The target was a glycoside hydrolase from leotiomyceta.

Target sequence: MSWFTWIALVVALQVVHQVHARAVFAHFMVTNSENYTLTDWEKDMKLAQSAHIDTFALNMAYLDKANDASVAMAFTAANTVGFKLLFSFDYAGNGAWDQAAVIKMIQQYGSNGAYFLCLINLI

Starting antibody Fv, with the heavy and light chains each numbered sequentially: VH: QVQLVQSGAEVKKPGASVKVSCRASGYTFTFLIISWVRQAPGQGLEWMGWILLDIGGTDYSQKLQGRVTMTTDTSTNTVYMELRTLQSDDTAVYYCARIDGYGGYSSEEGRKSVWGQGTTVTVSS VL: DVVMTQSPLSLPVTLGQPASISCRSSQSLVNLRGNTRLNWFQQGPGQSPRRLIYKVSNRDSGVPDRFSGSGSGTDFTLKISRVEAEDVGVYYCMQDVQYPDTFGGGTKVEIK

Predicted structure:
Amino acid sequence: MSWFTWIALVVALQVVHQVHARAVFAHFMVTNSENYTLTDWEKDMKLAQSAHIDTFALNMAYLDKANDASVAMAFTAANTVGFKLLFSFDYAGNGAWDQAAVIKMIQQYGSNGAYFLCLINLI
Amino acid sequence: QVQLVQSGAEVKKPGASVKVSCRASGYTFTFLIISWVRQAPGQGLEWMGWILLDIGGTDYSQKLQGRVTMTTDTSTNTVYMELRTLQSDDTAVYYCARIDGYGGYSSEEGRKSVWGQGTTVTVSS
Amino acid sequence: DVVMTQSPLSLPVTLGQPASISCRSSQSLVNLRGNTRLNWFQQGPGQSPRRLIYKVSNRDSGVPDRFSGSGSGTDFTLKISRVEAEDVGVYYCMQDVQYPDTFGGGTKVEIK
Repeated sequence: MSWFTWIALVVALQVVHQVHARAVFAHFMVTNSENYTLTDWEKDMKLAQSAHIDTFALNMAYLDKANDASVAMAFTAANTVGFKLLFSFDYAGNGAWDQAAVIKMIQQYGSNGAYFLCLINLI
Repeated sequence: QVQLVQSGAEVKKPGASVKVSCRASGYTFTFLIISWVRQAPGQGLEWMGWILLDIGGTDYSQKLQGRVTMTTDTSTNTVYMELRTLQSDDTAVYYCARIDGYGGYSSEEGRKSVWGQGTTVTVSS
Repeated sequence: DVVMTQSPLSLPVTLGQPASISCRSSQSLVNLRGNTRLNWFQQGPGQSPRRLIYKVSNRDSGVPDRFSGSGSGTDFTLKISRVEAEDVGVYYCMQDVQYPDTFGGGTKVEIK
């Protein structure tokens, strides 16, 4: 079996298997990043990658100040490192999110290149 | 020396707008939140909103929503606060500030509380 | 919004005597990391505010040790152990647990 035949077989199997549901993510409490620098975010994302974690689910409490500057930092770091992010709105921490605030967060970040996209595979 | 230096005093008529500048010097900005706070004569301090320099994100007090706009010019390390449709009760000293040093940081200098000298805006007919 | 209530509104004091200022918040100032986000500011006549105390009891750089802060939950106190002439001005408590940042109404300290 030639090296090119082996590569083609592995790629075909990976495409069918990988595209449909497999992202490894970790829950990340945004409030714990209150004092993060850009370097701190990059370090955590690289550490996560070394443990085969592809994505953070950013858990955000309503009105938490870390949701502002630290989340902006996280997206900058994720784009630099090749890491993905998605939002988890926490209704238990500081109570229910105002709907307009949820929409504002999604509008500001939802089209960012680092925002996680779940693509449905076409075979 | 970390400093916030504001533009000079302004006298305006009701219905006009004012745009106050705040220039940072003495450090490099990264992911800093600059707040605006005003103080009417003989009154306490009122938070107006903030701007995040690196991405231009803003949040305004509900009282001022629709009348206030904050912007940045990163080439001059300057933030601007514009207040439109001025009324007599907008007469105040306007401060730009790192109120408590809260927010994202690149260095210990970004964690310090720093206030501009204030800009007096007088609205009279 | 978090309402901050100070007392007294005016505090005439004798030089060298202690002064005490109270601040109460409408809700807990403990953030999700367990830090209590209560600050004290001083504004001298014609001056910009400056921070004296952060996180209840931590003095900023250059603040004399005659200033001390205490309290927990919703009740806080700023004390000046021996008032000096330079301490004249208005003192504000402020919470930064959540936006909008809110200030107390102020306490004017003056020498009798």

All structures and binding outcomes here were predicted by computation, with no experimental affinity measurements behind them.

## Step 1: light Q98W

Light Q98, in CDR-L3, rested against L63 in a target loop. Replacing it with tryptophan was predicted to be beneficial, and the variant became the working design.

W98 kept L63 and also reached target D64 and N94, probably because its broad ring could span more of the loop surface. Elsewhere, heavy Y102 gained packing on target A66, and light N35 a hydrogen bond to target E34. The backbone hydrogen bond to target K65 passed from light D96 to light V97.

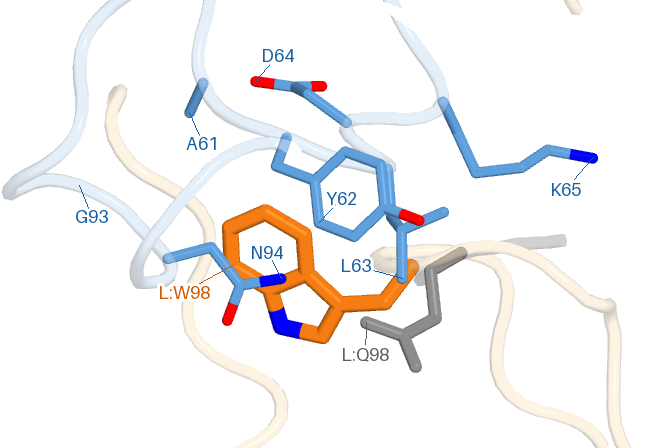
Light Q98W near target L63, D64 and N94, with the old side chain gray, the new one orange and target residues blue. These views use one predicted model apiece and draw its polar contacts as dashes; a bond that most other predictions lack is treated as absent in the text.

## Step 2: heavy G103E

Heavy G103, in CDR-H3, only grazed the target's helical A69 and M73. With glutamate there, the design came out far behind in the prediction.

The model could not place the variant with confidence. A charged side chain may have fitted poorly beside these nonpolar residues, or the loop may have needed glycine's flexibility.

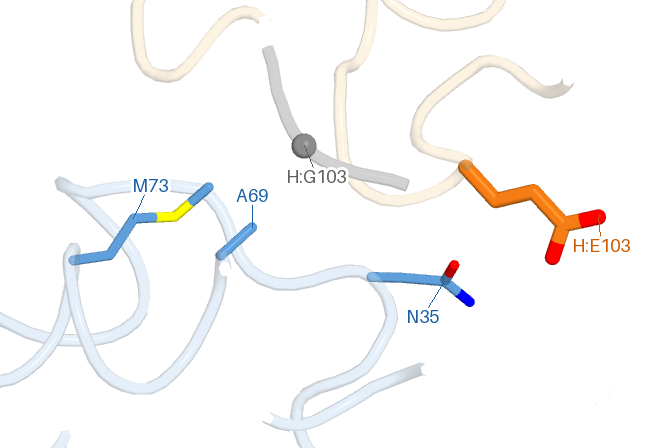
Heavy G103E, overlaid on the earlier pose, with target N35, A69 and M73.

## Step 3: light D101Q

This substitution put glutamine in place of light D101, a CDR-L3 residue that formed a salt bridge with target K65. The result was a large predicted loss.

No reliable binding arrangement emerged. Glutamine can form hydrogen bonds but has no charge, so the loss suggested that the lysine needed an acidic partner here.

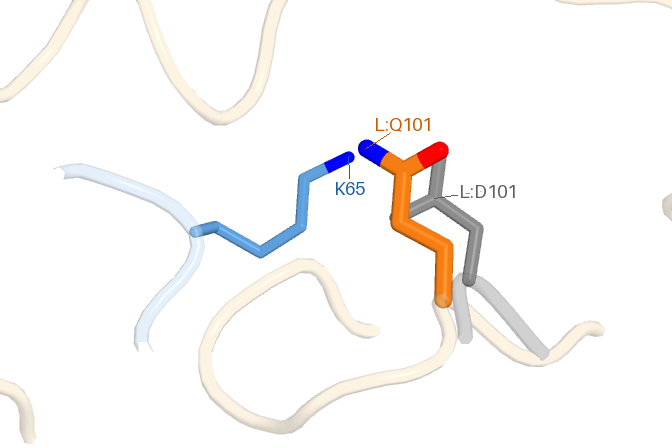
Light D101Q, overlaid on the earlier pose, with target K65.

## Step 4: light R33F

Light R33, in CDR-L1, lay against target T31, N32 and E34 and made a salt bridge with E34. Exchanging it for phenylalanine made the antibody much less likely to bind, by the model.

The variant's position on the target was uncertain. Phenylalanine offered bulk without charge or hydrogen-bonding groups, a plausible mismatch for this polar, acidic patch.

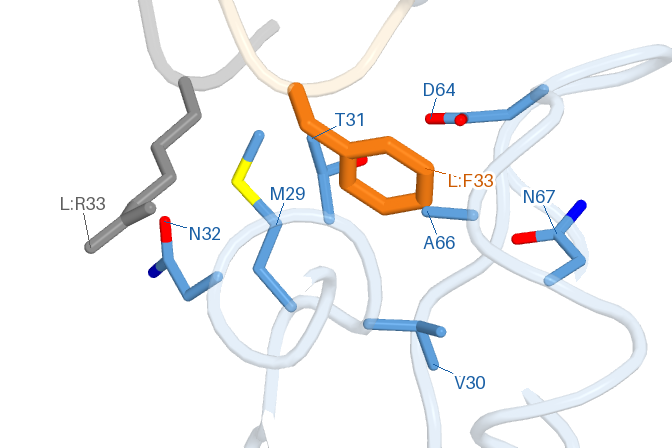
Light R33F, overlaid on the earlier pose, with target residues including T31 and N32.

## Step 5: light W98S

Light W98, which covered target L63, D64 and N94, was changed to serine. This was predicted to be strongly deleterious, and the tryptophan stayed.

The model found no convincing complex. Serine was probably too small to bridge the target loops that the ring had touched.

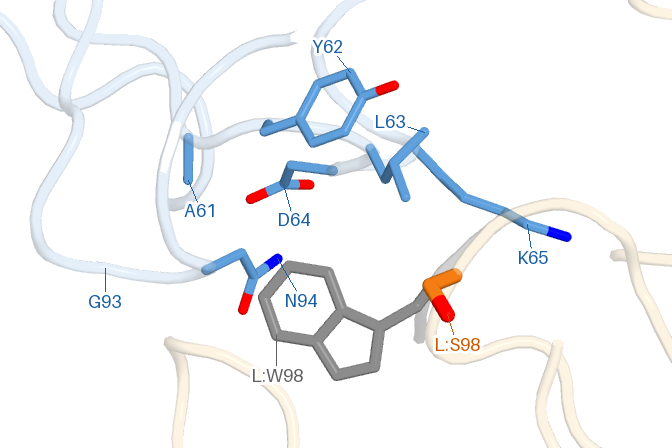
Light W98S with target residues including L63, D64 and N94.

## Step 6: light L32T

In CDR-L1, light L32 packed against target M29, T31 and G93. The threonine variant fell well behind the working design in the prediction.

T32 still touched G93 and made a hydrogen bond to T31, but no longer reached M29. Heavy R111 also lost its hydrogen bond to target N35, and light R33 its packing on target E34. The new polar contact apparently did not make up for leucine's longer, hydrophobic side chain.

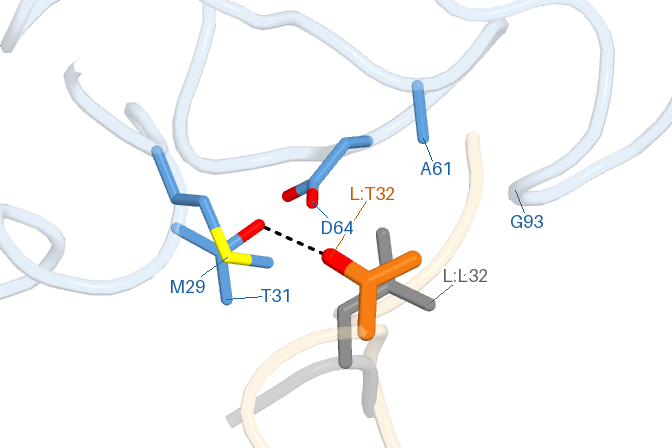
Light L32T with target residues including M29, T31 and G93.

## Step 7: light R37Y

Light R37, another CDR-L1 arginine paired with target E34 through a salt bridge, was replaced by tyrosine. A large predicted loss followed.

No dependable pose was obtained. A tyrosine hydroxyl can donate a hydrogen bond to glutamate, but that was probably a poor substitute for a positive charge.

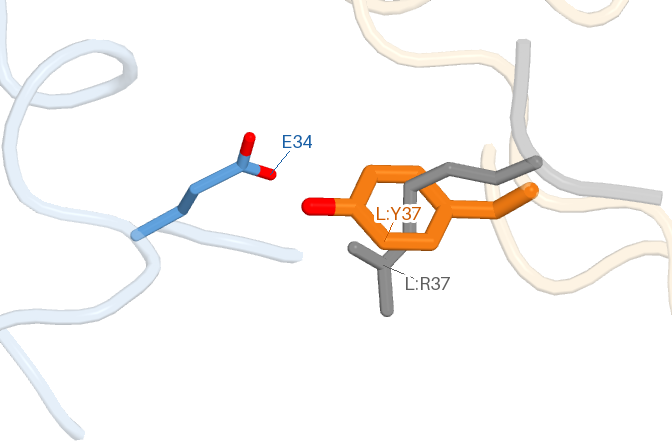
Light R37Y, overlaid on the earlier pose, with target E34.

## Step 8: light R33Y

Tyrosine was next tried at light R33, whose arginine contacted target T31 and N32 and formed a salt bridge to E34. By the model, this variant was far less likely to bind.

As with phenylalanine, its placement remained unresolved. Both aromatic results were consistent with a need for arginine's charge and flexible reach, which an added hydroxyl could not supply.

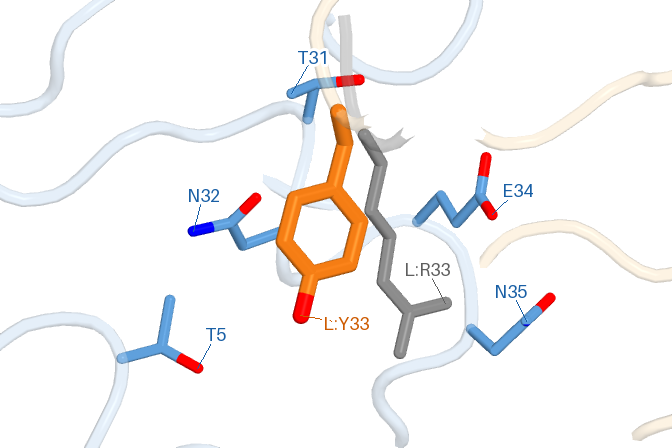
Light R33Y with target residues including T31, N32 and E34.

## Step 9: light W98L

Leucine took the place of light W98, the residue lying across target L63, D64 and N94. It came out behind in the prediction, though by less than serine had.

L98 held L63 and N94 but missed D64. The contacts that heavy Y102, light N35 and light V97 had gained in step 1 also disappeared. Alongside the glutamine and serine results, this suggested that hydrophobicity alone was insufficient and that the indole's broad surface mattered.

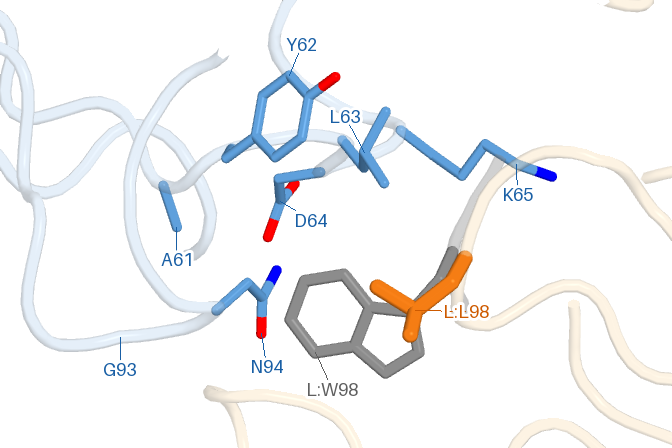
Light W98L with target residues including L63, D64 and N94.

## Step 10: light N31I

Light N31, in CDR-L1, donated a hydrogen bond to target E34. Isoleucine at this position was predicted to be highly deleterious.

The model did not settle on a trustworthy pose. Isoleucine's side chain cannot make that bond and would have put a branched hydrocarbon beside a carboxylate, which may explain the loss.

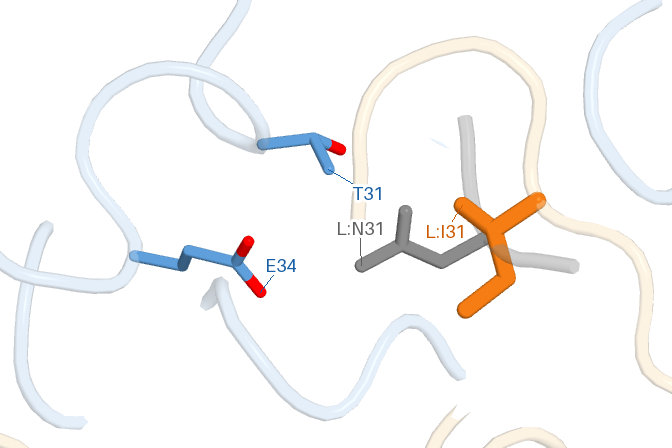
Light N31I, overlaid on the earlier pose, with target T31 and E34.

## Step 11: light V97Q

Light V97, in CDR-L3, made a backbone-to-backbone hydrogen bond with target K65. Substituting glutamine gave a predicted loss, so valine was retained.

The backbone bond survived, but contacts shifted elsewhere. Light N31 switched its hydrogen bond from target E34 to T31, light L32 lost its packing on T31, and heavy R111 lost its bond to target N35. Light R33 gained packing on target M29 and a hydrogen bond to N32. The cost may have been indirect, arising from this rearrangement.

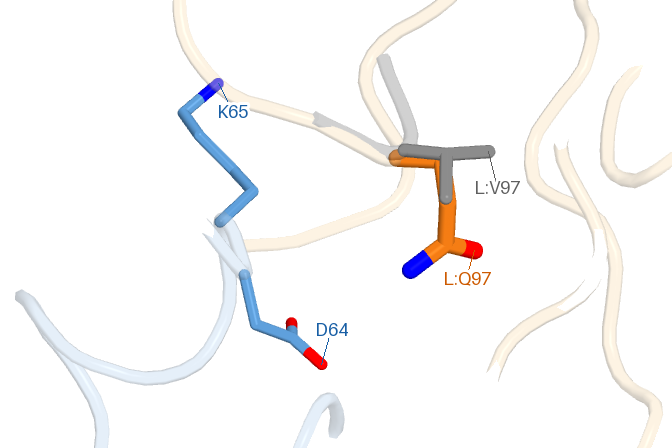
Light V97Q with target D64 and K65.

## Step 12: light D96N

Light D96, in CDR-L3, made only marginal contact with target K65. Changing it to asparagine left the design far behind in the prediction.

No confident arrangement was found, and so faint a contact did not explain the size of the effect. Since the two side chains are similar in shape, the negative charge may have mattered, either near K65 or in organizing the antibody's own loops.

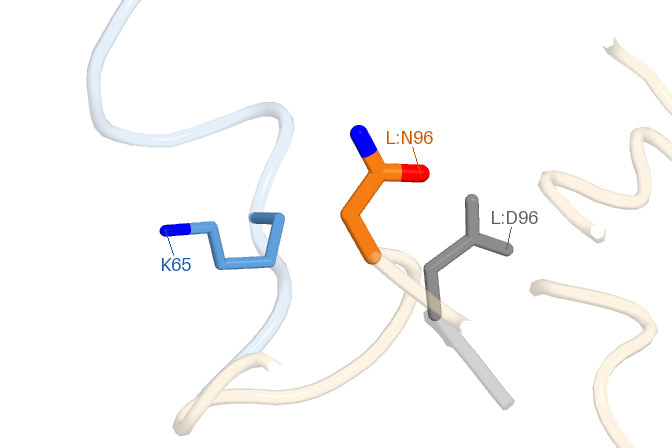
Light D96N with target K65.

## Step 13: heavy F31I

Heavy F31, in CDR-H1, lay on A72, M73 and T76 of a target helix. With isoleucine instead, the antibody was less likely to bind, by the model.

I31 touched target L38 and M73, leaving A72 and T76. Heavy W50 gained packing on target A69, while light R33 lost it on T31. Heavy T58 lost its backbone hydrogen bond to target K104; heavy D59 formed a salt bridge with that lysine but also came close to the like-charged target D68. The flat ring probably suited the helix better, although these wider shifts blurred the cause.

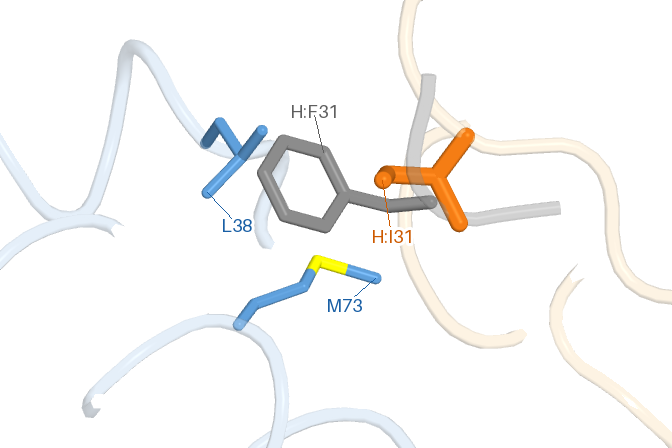
Heavy F31I, with the old binder overlaid on the new pose, beside target L38 and M73.

## Step 14: light Y99W

Light Y99, in CDR-L3, packed on target L63, D64, K65 and D68, with a hydrogen bond to D68 and a backbone-to-backbone bond to L63. Tryptophan here produced a large predicted gain and was carried into the working design.

W99 kept both hydrogen bonds and the packing on L63 and K65, but no longer packed on D64 or D68. Heavy I55 gained contact with target Q108 and light D96 packed on K65, while light R33 drew away from target T31 and N32. These contacts did not clearly account for the gain; the larger ring may have seated the whole Fv more favorably.

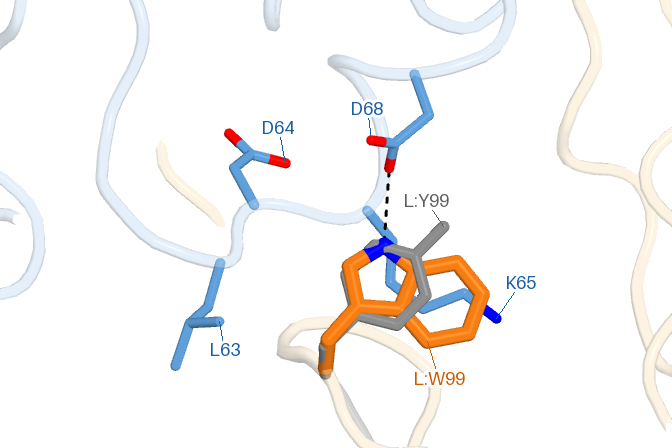
Light Y99W with target L63, D64, K65 and D68.

## The resulting design

The best design combined light Q98W and Y99W. It came out far ahead of the start in the prediction, with a confidently modelled interface.

Final sequence: VH: QVQLVQSGAEVKKPGASVKVSCRASGYTFTFLIISWVRQAPGQGLEWMGWILLDIGGTDYSQKLQGRVTMTTDTSTNTVYMELRTLQSDDTAVYYCARIDGYGGYSSEEGRKSVWGQGTTVTVSS VL: DVVMTQSPLSLPVTLGQPASISCRSSQSLVNLRGNTRLNWFQQGPGQSPRRLIYKVSNRDSGVPDRFSGSGSGTDFTLKISRVEAEDVGVYYCMQDVWWPDTFGGGTKVEIK

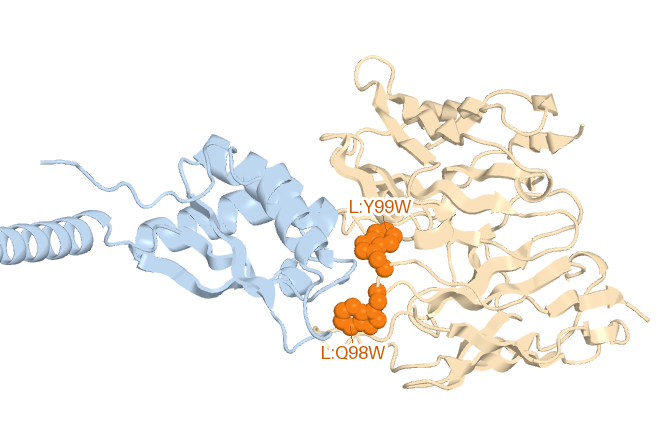
The whole final complex, with the target pale blue, the binder pale orange and side chains differing from the start shown as orange spheres.

## What the predictions favored

The modelled interface centered on two oppositely charged target residues. E34 favored positive charges and hydrogen-bond donors: light R33, R37 and N31, accompanied by light N35 and heavy Y102. K65 favored acidic neighbors, with salt bridges from light D101 and heavy D100, and light D96 alongside.

Around these, the predictions favored tryptophans at light 98 and 99 over the target's L63 loop, leucine at light 32 near target T31 and G93, and phenylalanine at heavy 31 on the helix bearing M73. Valine at light 97 and glycine at heavy 103 were each preferred to the one alternative tried.

The changes to avoid, by the model, were removing charges or donors around target E34 and K65, shrinking the packing side chains at light 32, light 98 or heavy 31, and putting glutamate beside target A69 and M73. Aromatic bulk was favored where it lay across the L63 loop, but not where it displaced an arginine paired with E34.